# Fitting a minibinder to the ethylene-forming enzyme

Our starting design is a 77-residue minibinder that rests a strand and two helices against its target, the 2-oxoglutarate-dependent ethylene/succinate-forming enzyme.

Target sequence: MLRMIHYPPRDTATSAEQQGAGAHTDYGCITLLYQDTAGGLQVRDVRGEWIDAPPIDGTFVVNLGDMMARWSNDRYLSTPHRVISPLGVDRYSMPFFAEPHPDTRIECLPGCQSESQPARYPVTTCAEFLLSRFADTYAYRRDQEAS

Starting binder: NFPRFAFSFVFPDDESEDFEEDPERAIDNLLEIYRLLFRLNRGEDVEETQEELEEKEEELAEIASKYAYVQIFRMPQ

Modelled complex:
């Protein structure tokens, strides 16, 4: 799935994180992200450190998402990332999401579980998982707006 | 315990002598890992598929060790 994301310019009265995208993970399996030259993308490594992912001409940023983590019983971890919009410039990005067919069963894969690491997640489908994540995000946003 | 991986990488441009084929190799390895996960999901040739998966993960980890912008972490067991 392909879409364009526009981040409006940040002014000095607003925190950079509030005008960009707050820290989050993607819902699917693999995200290929094109970004323009404005910068501001950061990814969080496994130690919890935020690392700049500056735009490099001719490149994509590749992140794994929540469905991959669930499917693999956390063998592959989702990548938290955020956008801090630069002052005075528009920023554009174009994520491409590589997700399984909607009917694909998402169950802990063979080889991703053991006696010490049993399957952590109940079985679902790709479509059910994505719908549940969209629903949770919508409920969260309603709660924030009502407060 | 089993290895855990986190990927975050940028396709390199030609800043390195090794970049000509490594970005394509990294994506090819990731796509192959993805295909192998579908094979595991179907329960087909599980032991062979696990061996192939481990080989592709090691190849992708080798590419990641060369580039500052590619992060593939193999967690200790």
């Amino acid at each position: 799935m392909l879409r364009m994301i526009h981040y409006p310019p940040r002014d000095t009265a607003t925190s950079a994180e509030q005008q960009g995208a707050g820290a989050h993970t993607d819902y699917g399996c693999i995200t290929l992200l094109y970004q323009d030259t404005a910068g501001g993308l950061q990814v969080r490594d496994v130690r919890g450190e935020w690392i700049d992912a500056p735009p490099i001409d001719g490149t994509f940023v590749v992140n794994l998402g929540d469905m991959m983590a669930r499917w693999s019983n956390d063998r592959y971890l989702s990548t938290p990332h955020r956008v801090i919009s630069p002052l005075g410039v528009d920023r554009y990005s174009m994520p491409f999401f590589a997700e399984p067919h909607p009917d694909t069963r998402i169950e802990c894969l063979p080889g991703c579980q053991s006696e010490s690491q049993p399957a952590r997640y109940p079985v679902t489908t790709c479509a059910e998982f994505l719908l549940s994540r969209f629903a949770d995000t919508y409920a969260y946003r309603r709660d924030q707006e009502a407060s | 315990n089993f290895p855990r991986f986190a990927f975050s990488f940028v396709f390199p441009d030609d800043e390195s002598e090794d970049f000509e084929e490594d970005p394509e190799r990294a994506i090819d390895n990731l796509l192959e890992i993805y295909r192998l996960l579908f094979r595991l999901n179907r329960g087909e040739d599980v032991e062979e598929t696990q061996e192939e998966l481990e080989e592709k993960e090691e190849e992708l980890a080798e590419i990641a060790s060369k580039y500052a912008y590619v992060q593939i972490f193999r967690m200790p067991q």

The binder's first strand forms backbone hydrogen bonds with the target's Val62, Arg75 and Leu77. Its first helix covers a largely hydrophobic surface that includes target Ile30, Trp71 and Leu109, while its second helix reaches target Arg75 and Tyr76. All structures and effects on binding described here come from computation rather than experiment.

Each candidate makes substitutions in the best binder so far, the parent sequence, and replaces it only by ranking higher.

## The strands and the first helix

Where does a candidate with Phe11 to Leu, Glu57 to Ile and Gln71 to Asp stand relative to the parent sequence?

Prediction: Behind it. The candidate cannot be placed reliably on the target, so its contacts are unknown. In the parent, binder Glu57 forms a salt bridge with target Arg75 and a hydrogen bond with target Tyr76. An isoleucine side chain can make neither, a plausible cause, though the other substitutions may contribute.

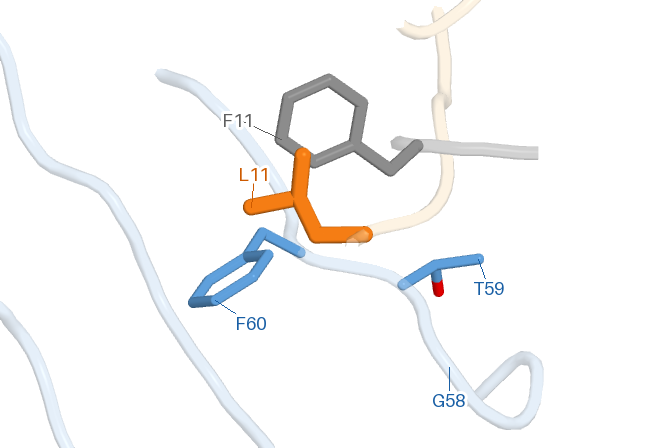
Phe11 to Leu laid onto the parent's pose, with the old side chain gray, the new one orange, and target Gly58, Thr59 and Phe60 blue. Throughout, dashed lines are the polar contacts of just the one model drawn; the text counts only contacts that most of the models share.

What happens to binding if we go with Ile72 to Phe?

Prediction: It improves, and Phe72 is carried forward. The isoleucine, on the binder's second strand, has no consistent contact with the target, whereas the longer phenylalanine just reaches target Tyr76. Aromatic packing may help, but so light a touch is an incomplete explanation, especially as binder Phe7 loses contact with that same tyrosine.

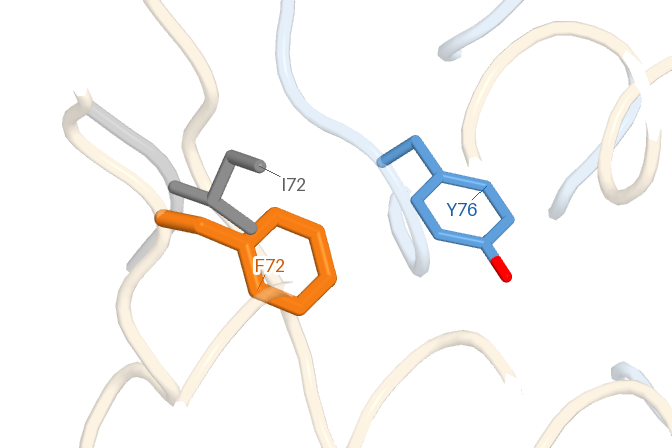
Ile72 to Phe, beside target Tyr76.

Suppose we introduce Phe2 to Leu, Leu31 to Phe and Asn41 to Tyr. How does binding respond?

Prediction: It increases, and all three join the parent sequence. In the binder's opening loop, Leu2 keeps the contacts with target Cys112 and Gln117, adds target Gln113 and Ser114, and makes a backbone hydrogen bond to that same Gln117. On the first helix, Phe31 reaches target Ile30 and Leu32, where leucine had no steady partner.

Binder Tyr41 lies against target Trp71 and Leu109, as asparagine did, but extends to target Thr104 and Arg105, hydrogen bonding to the latter's backbone. The larger rings probably let the helix cover more surface, although no single substitution can take the credit.

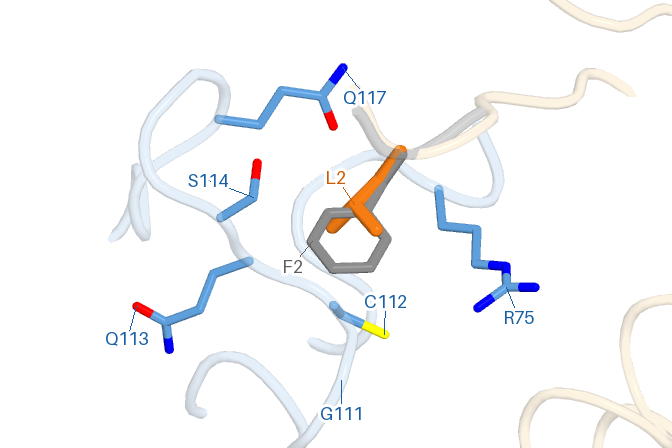
Phe2 to Leu, with target Cys112, Gln113, Ser114 and Gln117.

How does a candidate with Pro23 to Gln, Tyr69 to Arg and Phe73 to Gln compare with the parent sequence?

Prediction: It comes out ahead and becomes the new parent. Proline, on the first helix, had no lasting target contact and cannot donate a hydrogen bond. Binder Gln23 bonds to the backbone of target Gly58 and Phe60 and rests against target Thr59, suggesting that its amide suits this loop. Binder Arg69 only grazes target Ile51, Asp52 and Pro54, while binder Gln73 preserves the contact with target Val46. Their separate contributions are unresolved here.

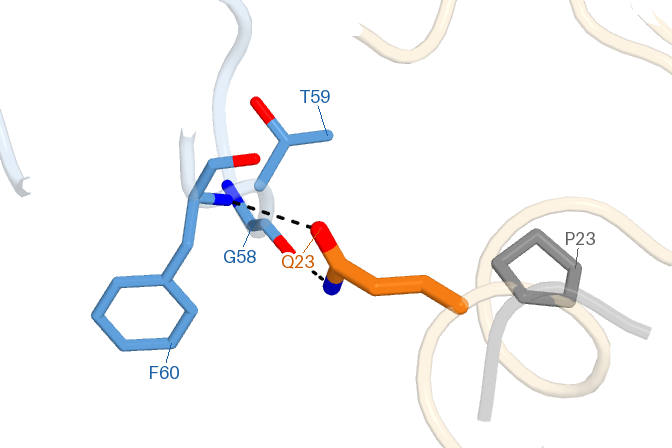
Pro23 to Gln, with target Gly58, Thr59 and Phe60.

What happens to binding with Phe9 to Trp, Glu57 to Asp and Met75 to Ile?

Prediction: Very little, so the parent stays. Binder Trp9 retains the backbone pairing and packing with target Val62. Binder Asp57, shorter but still acidic, holds target Arg75 and Tyr76 as glutamate did, and binder Ile75 settles against target Val46, which methionine only brushed. The main chemistry survives, which fits the outcome.

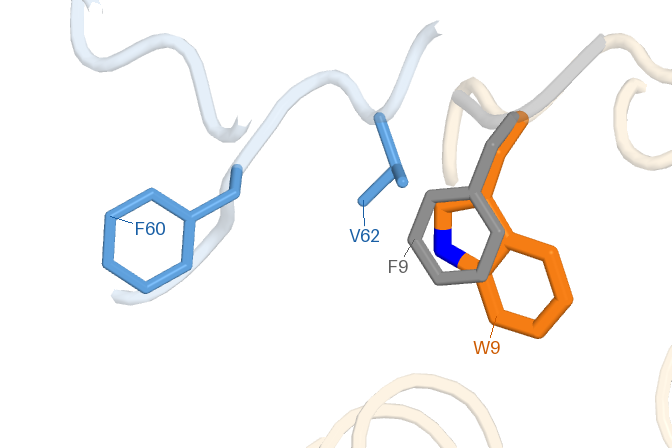
Phe9 to Trp, with target Phe60 and Val62.

Say we introduce Ala6 to Gln. What does binding do?

Prediction: It decreases. Like alanine, this first-strand glutamine touches target Val46, and it adds hydrogen bonds to the backbone of target Val46 and Ser78. However, binder Phe72 loses its packing against target Tyr76. New hydrogen bonds may not repay the cost of fitting in a larger polar group and stripping away its water.

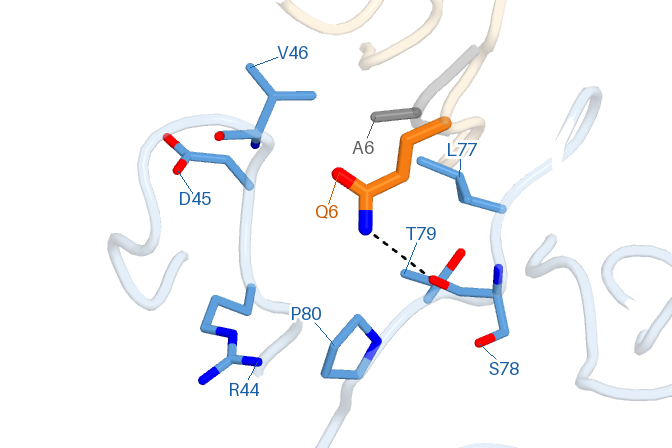
Ala6 to Gln, with target Val46, Leu77, Ser78 and Thr79.

## The binder's loops and the start of the first strand

Where does Ser16 to Asp leave us relative to the parent sequence?

Prediction: Level with it, so serine stays. Neither side chain at this loop position keeps in touch with the target, so the added charge presumably has little to act on.

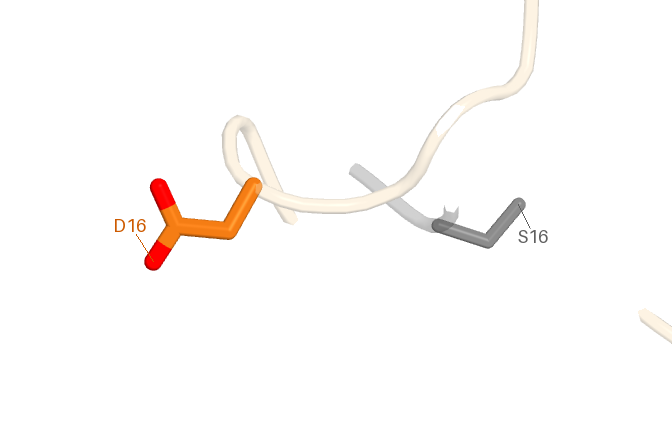
Ser16 to Asp, with the old binder laid onto the new pose and no target residue near enough to draw.

What happens to binding if we take Asn1 to Leu?

Prediction: It gets weaker. The binder's first residue hydrogen bonds to target Ser116, whereas leucine merely brushes target Ser116 and Gln117. A hydrocarbon side chain seems a poor partner for this polar loop.

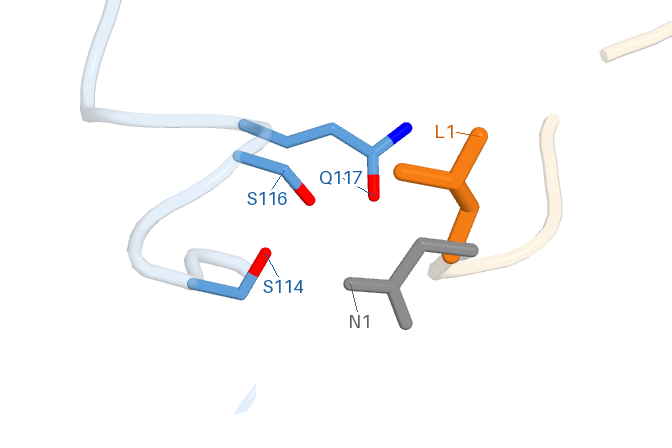
Asn1 to Leu, with target Ser114, Ser116 and Gln117.

Suppose we combine Leu2 to Asn, Leu30 to Tyr and Arg69 to Ile. What becomes of binding?

Prediction: It decreases sharply. Binder Asn2 only skims target Ser114 and Gln117, giving up leucine's packing and backbone hydrogen bond. On the first helix, Tyr30 keeps target Leu64 but trades target Ile30 for Val62, which binder Phe9 stops packing against. Binder Phe31 and Phe72 lose contacts too, although binder Ile69 gains packing with target Ile51. A loosened loop and a crowded helix are both plausible causes.

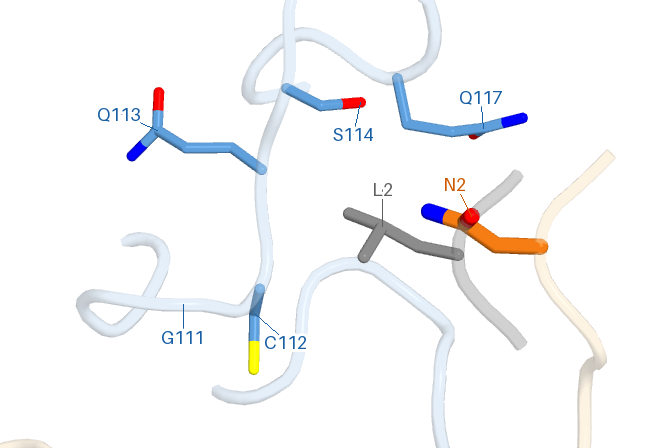
Leu2 to Asn, with target Cys112, Gln113, Ser114 and Gln117.

Where does a candidate with Leu2 to Glu, Phe9 to Leu and Tyr41 to Arg stand?

Prediction: Behind the parent sequence. Binder Glu2 retains only the packing with target Gln117. Binder Arg41 still meets target Thr104 and Leu109, but loses tyrosine's contacts with target Trp71 and Arg105. Because binder Leu9 preserves the interactions with target Val62, the two charged replacements are the likelier causes.

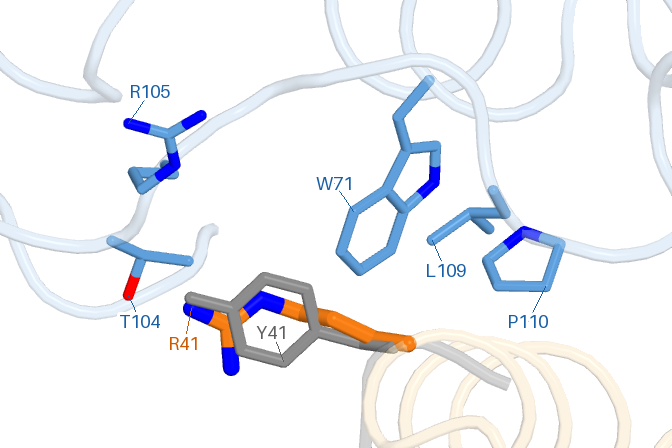
Tyr41 to Arg, with target Trp71, Thr104, Arg105 and Leu109.

What happens to binding if we go with Phe5 to Gln?

Prediction: It gets much weaker. Binder Phe5 pairs its backbone with target Arg75 and Leu77 while its ring lies against target Tyr76. Glutamine hardly touches this stretch, the binder shifts, and its Asn1 and Leu2 lose contacts. Glutamine has the same backbone groups, so we can infer that the ring helps hold the strand where those hydrogen bonds can form.

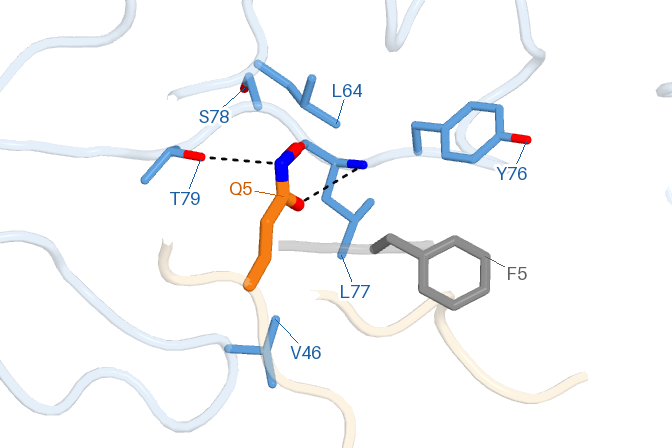
Phe5 to Gln, with the old binder laid onto the new pose near target Tyr76, Leu77 and Ser78.

Now introduce Leu2 to Ala, Phe11 to Tyr and Leu53 to Phe. How does binding respond?

Prediction: It falls steeply. No trustworthy pose emerges, so we can reason only from the parent. Alanine is probably too short to replace leucine along target Cys112, Gln113 and Ser114, and a ring at binder position 53 might crowd target Arg75. Binder Phe11 has only glancing contacts, but its substitution cannot be ruled out.

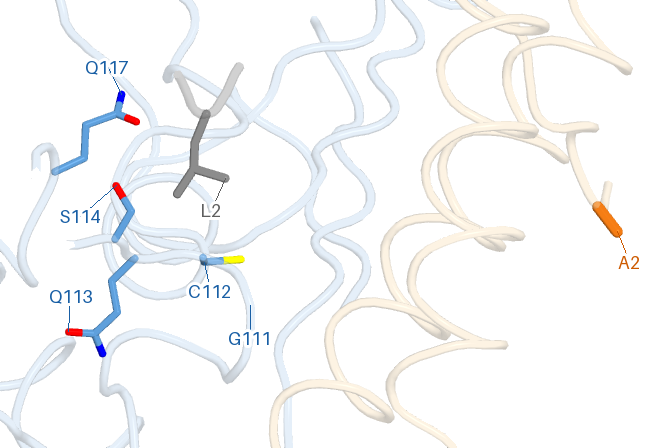
Leu2 to Ala laid onto the parent's pose, with target Cys112, Gln113, Ser114 and Gln117.

## The faces of the helices

How does a candidate with Ala6 to Ile, Leu30 to Tyr and Phe72 to Tyr compare with the parent sequence?

Prediction: It is far behind. Binder Tyr30 again exchanges target Ile30 for Val62, and this time binder Ile27 loses its contact with that valine. Binder Tyr72 leaves target Tyr76, while binder Ile6 adds target Leu77. Both candidates carrying Tyr30 fare badly, suggesting that a bulky phenol fits this aliphatic patch poorly, though it is never tested alone.

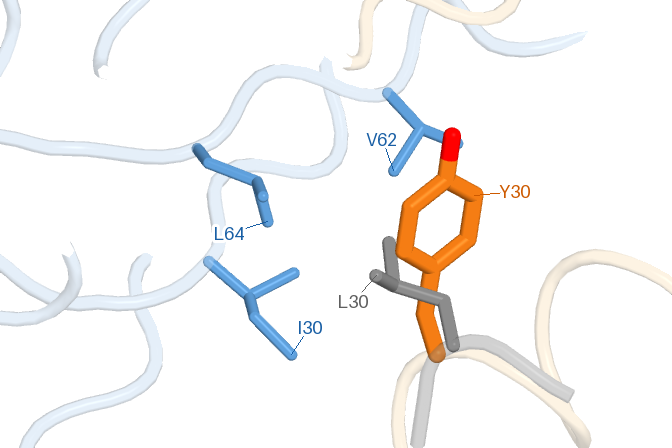
Leu30 to Tyr, with target Ile30, Val62 and Leu64.

What happens to binding with Gln50 to Tyr, Glu57 to His and Arg69 to Met?

Prediction: It weakens greatly. This candidate's placement is too uncertain to read contacts from. In the parent, the second helix holds target Arg75 through a hydrogen bond from Gln50 and a salt bridge from Glu57. Histidine lacks the negative charge and tyrosine the amide, so disruption of this polar network is a reasonable guess.

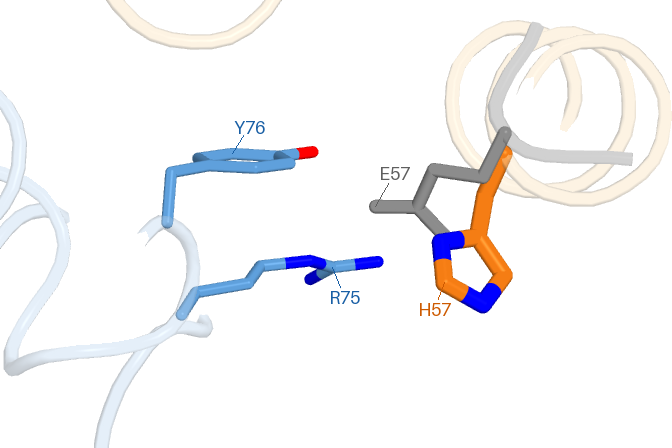
Glu57 to His laid onto the parent's pose, with target Arg75 and Tyr76.

Suppose we introduce Glu54 to Phe. What does binding do?

Prediction: It decreases. Either side chain, on the second helix, only grazes target Arg75, so direct contacts do not explain the result. Glutamate may offer a longer-range attraction to the arginine that a neutral ring lacks.

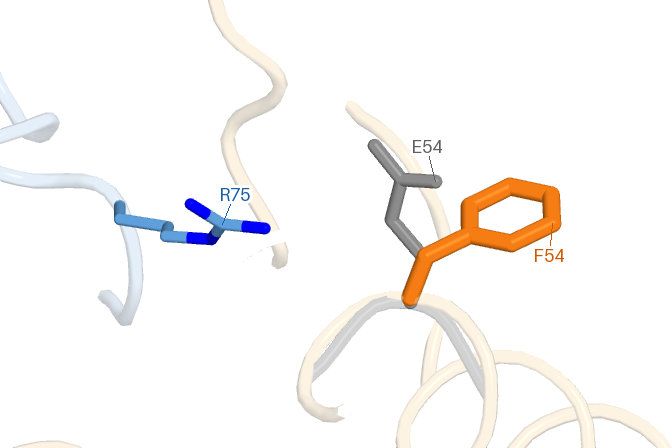
Glu54 to Phe, beside target Arg75.

## The first strand and the loops at the rim

Where does Arg4 to Gly stand against the parent sequence?

Prediction: Behind it. Binder Arg4 sits near target Arg120, so removing a like charge might seem helpful. Yet glycine makes only faint contact with target Asp74, Arg75 and Leu77, and binder Leu2 loses its packing with target Cys112, Gln113 and Ser114. Glycine's flexibility may unsettle the opening loop.

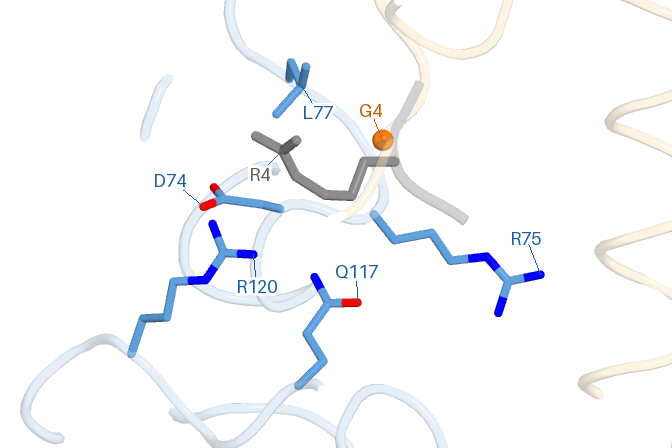
Arg4 to Gly, with target Asp74, Arg75, Leu77 and Arg120.

What happens to binding if we go with Ser8 to Ala?

Prediction: It improves, and Ala8 enters the parent sequence. Serine lightly touches target Val43 and Ile51, and alanine lightly touches target Val43, Arg44, Asp45 and Thr79. The clearer gains lie elsewhere, with binder Arg69 against target Ile51 and binder Gln71 against target Asp45. Removing the hydroxyl may ease the fit, but these contacts also appear in candidates that do not improve, so the explanation is incomplete.

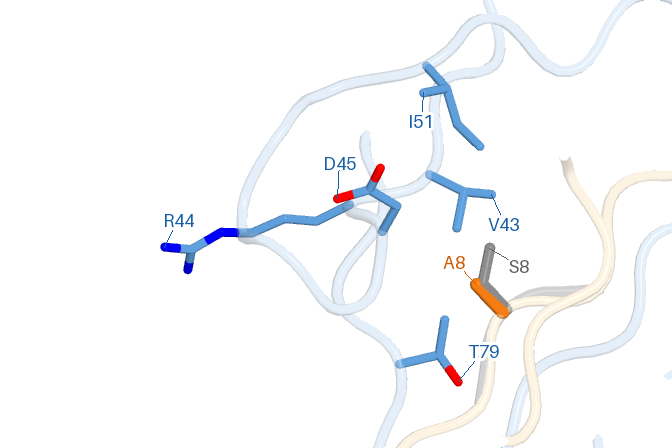
Ser8 to Ala, with target Val43, Arg44, Asp45, Ile51 and Thr79.

Say we introduce Arg69 to Tyr. What becomes of binding?

Prediction: It decreases sharply. In this parent, binder Arg69 lies against target Ile51 and hydrogen bonds to the backbone of target Asp52. Tyrosine, the starting residue here, keeps the packing but loses the bond. Arginine's reach and hydrogen bond donors appear to suit this edge of the target.

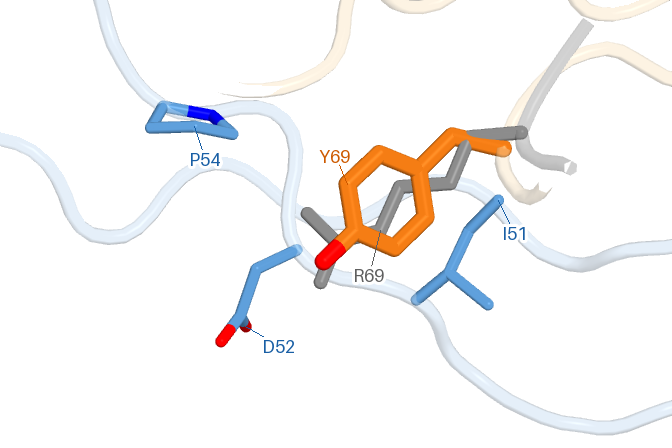
Arg69 to Tyr, with target Ile51, Asp52 and Pro54.

## The whole interface

The best design carries Phe2 to Leu, Ser8 to Ala, Pro23 to Gln, Leu31 to Phe, Asn41 to Tyr, Tyr69 to Arg, Ile72 to Phe and Phe73 to Gln. It is predicted to bind far better than the start, with a confidently modelled interface.

Final binder: NLPRFAFAFVFPDDESEDFEEDQERAIDNLFEIYRLLFRLYRGEDVEETQEELEEKEEELAEIASKYARVQFQRMPQ

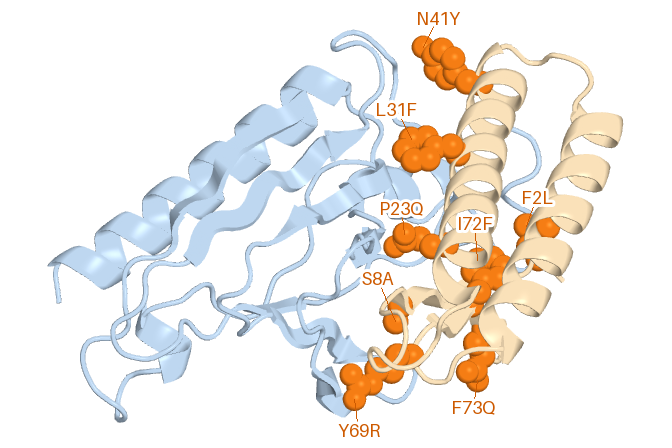
The final complex, with the target pale blue, the binder pale orange and side chains that differ from the start as orange spheres.

So what does this target want? The clearest predictions come from single substitutions. They favor phenylalanine at binder positions 5 and 72, against target Tyr76, and small alanines at positions 6 and 8 of the first strand. They also favor binder Arg69 by the backbone of target Asp52, binder Asn1 by target Ser116, and binder Glu54 near target Arg75.

With less certainty, the combined substitutions favor binder Leu2 along the target loop from Cys112 to Gln117, and an acid at binder position 57 facing target Arg75. On the first helix, they favor Gln23 for bonding to the target's backbone, hydrophobic Leu30 and Phe31 over target Ile30, and Tyr41 spanning target Trp71 and Arg105.

The predictions argue against glutamine at binder position 5 or 6, glycine at 4, tyrosine at 69 and probably at 30, and the removal of acids near target Arg75. An added contact appears most useful when the existing packing survives alongside it.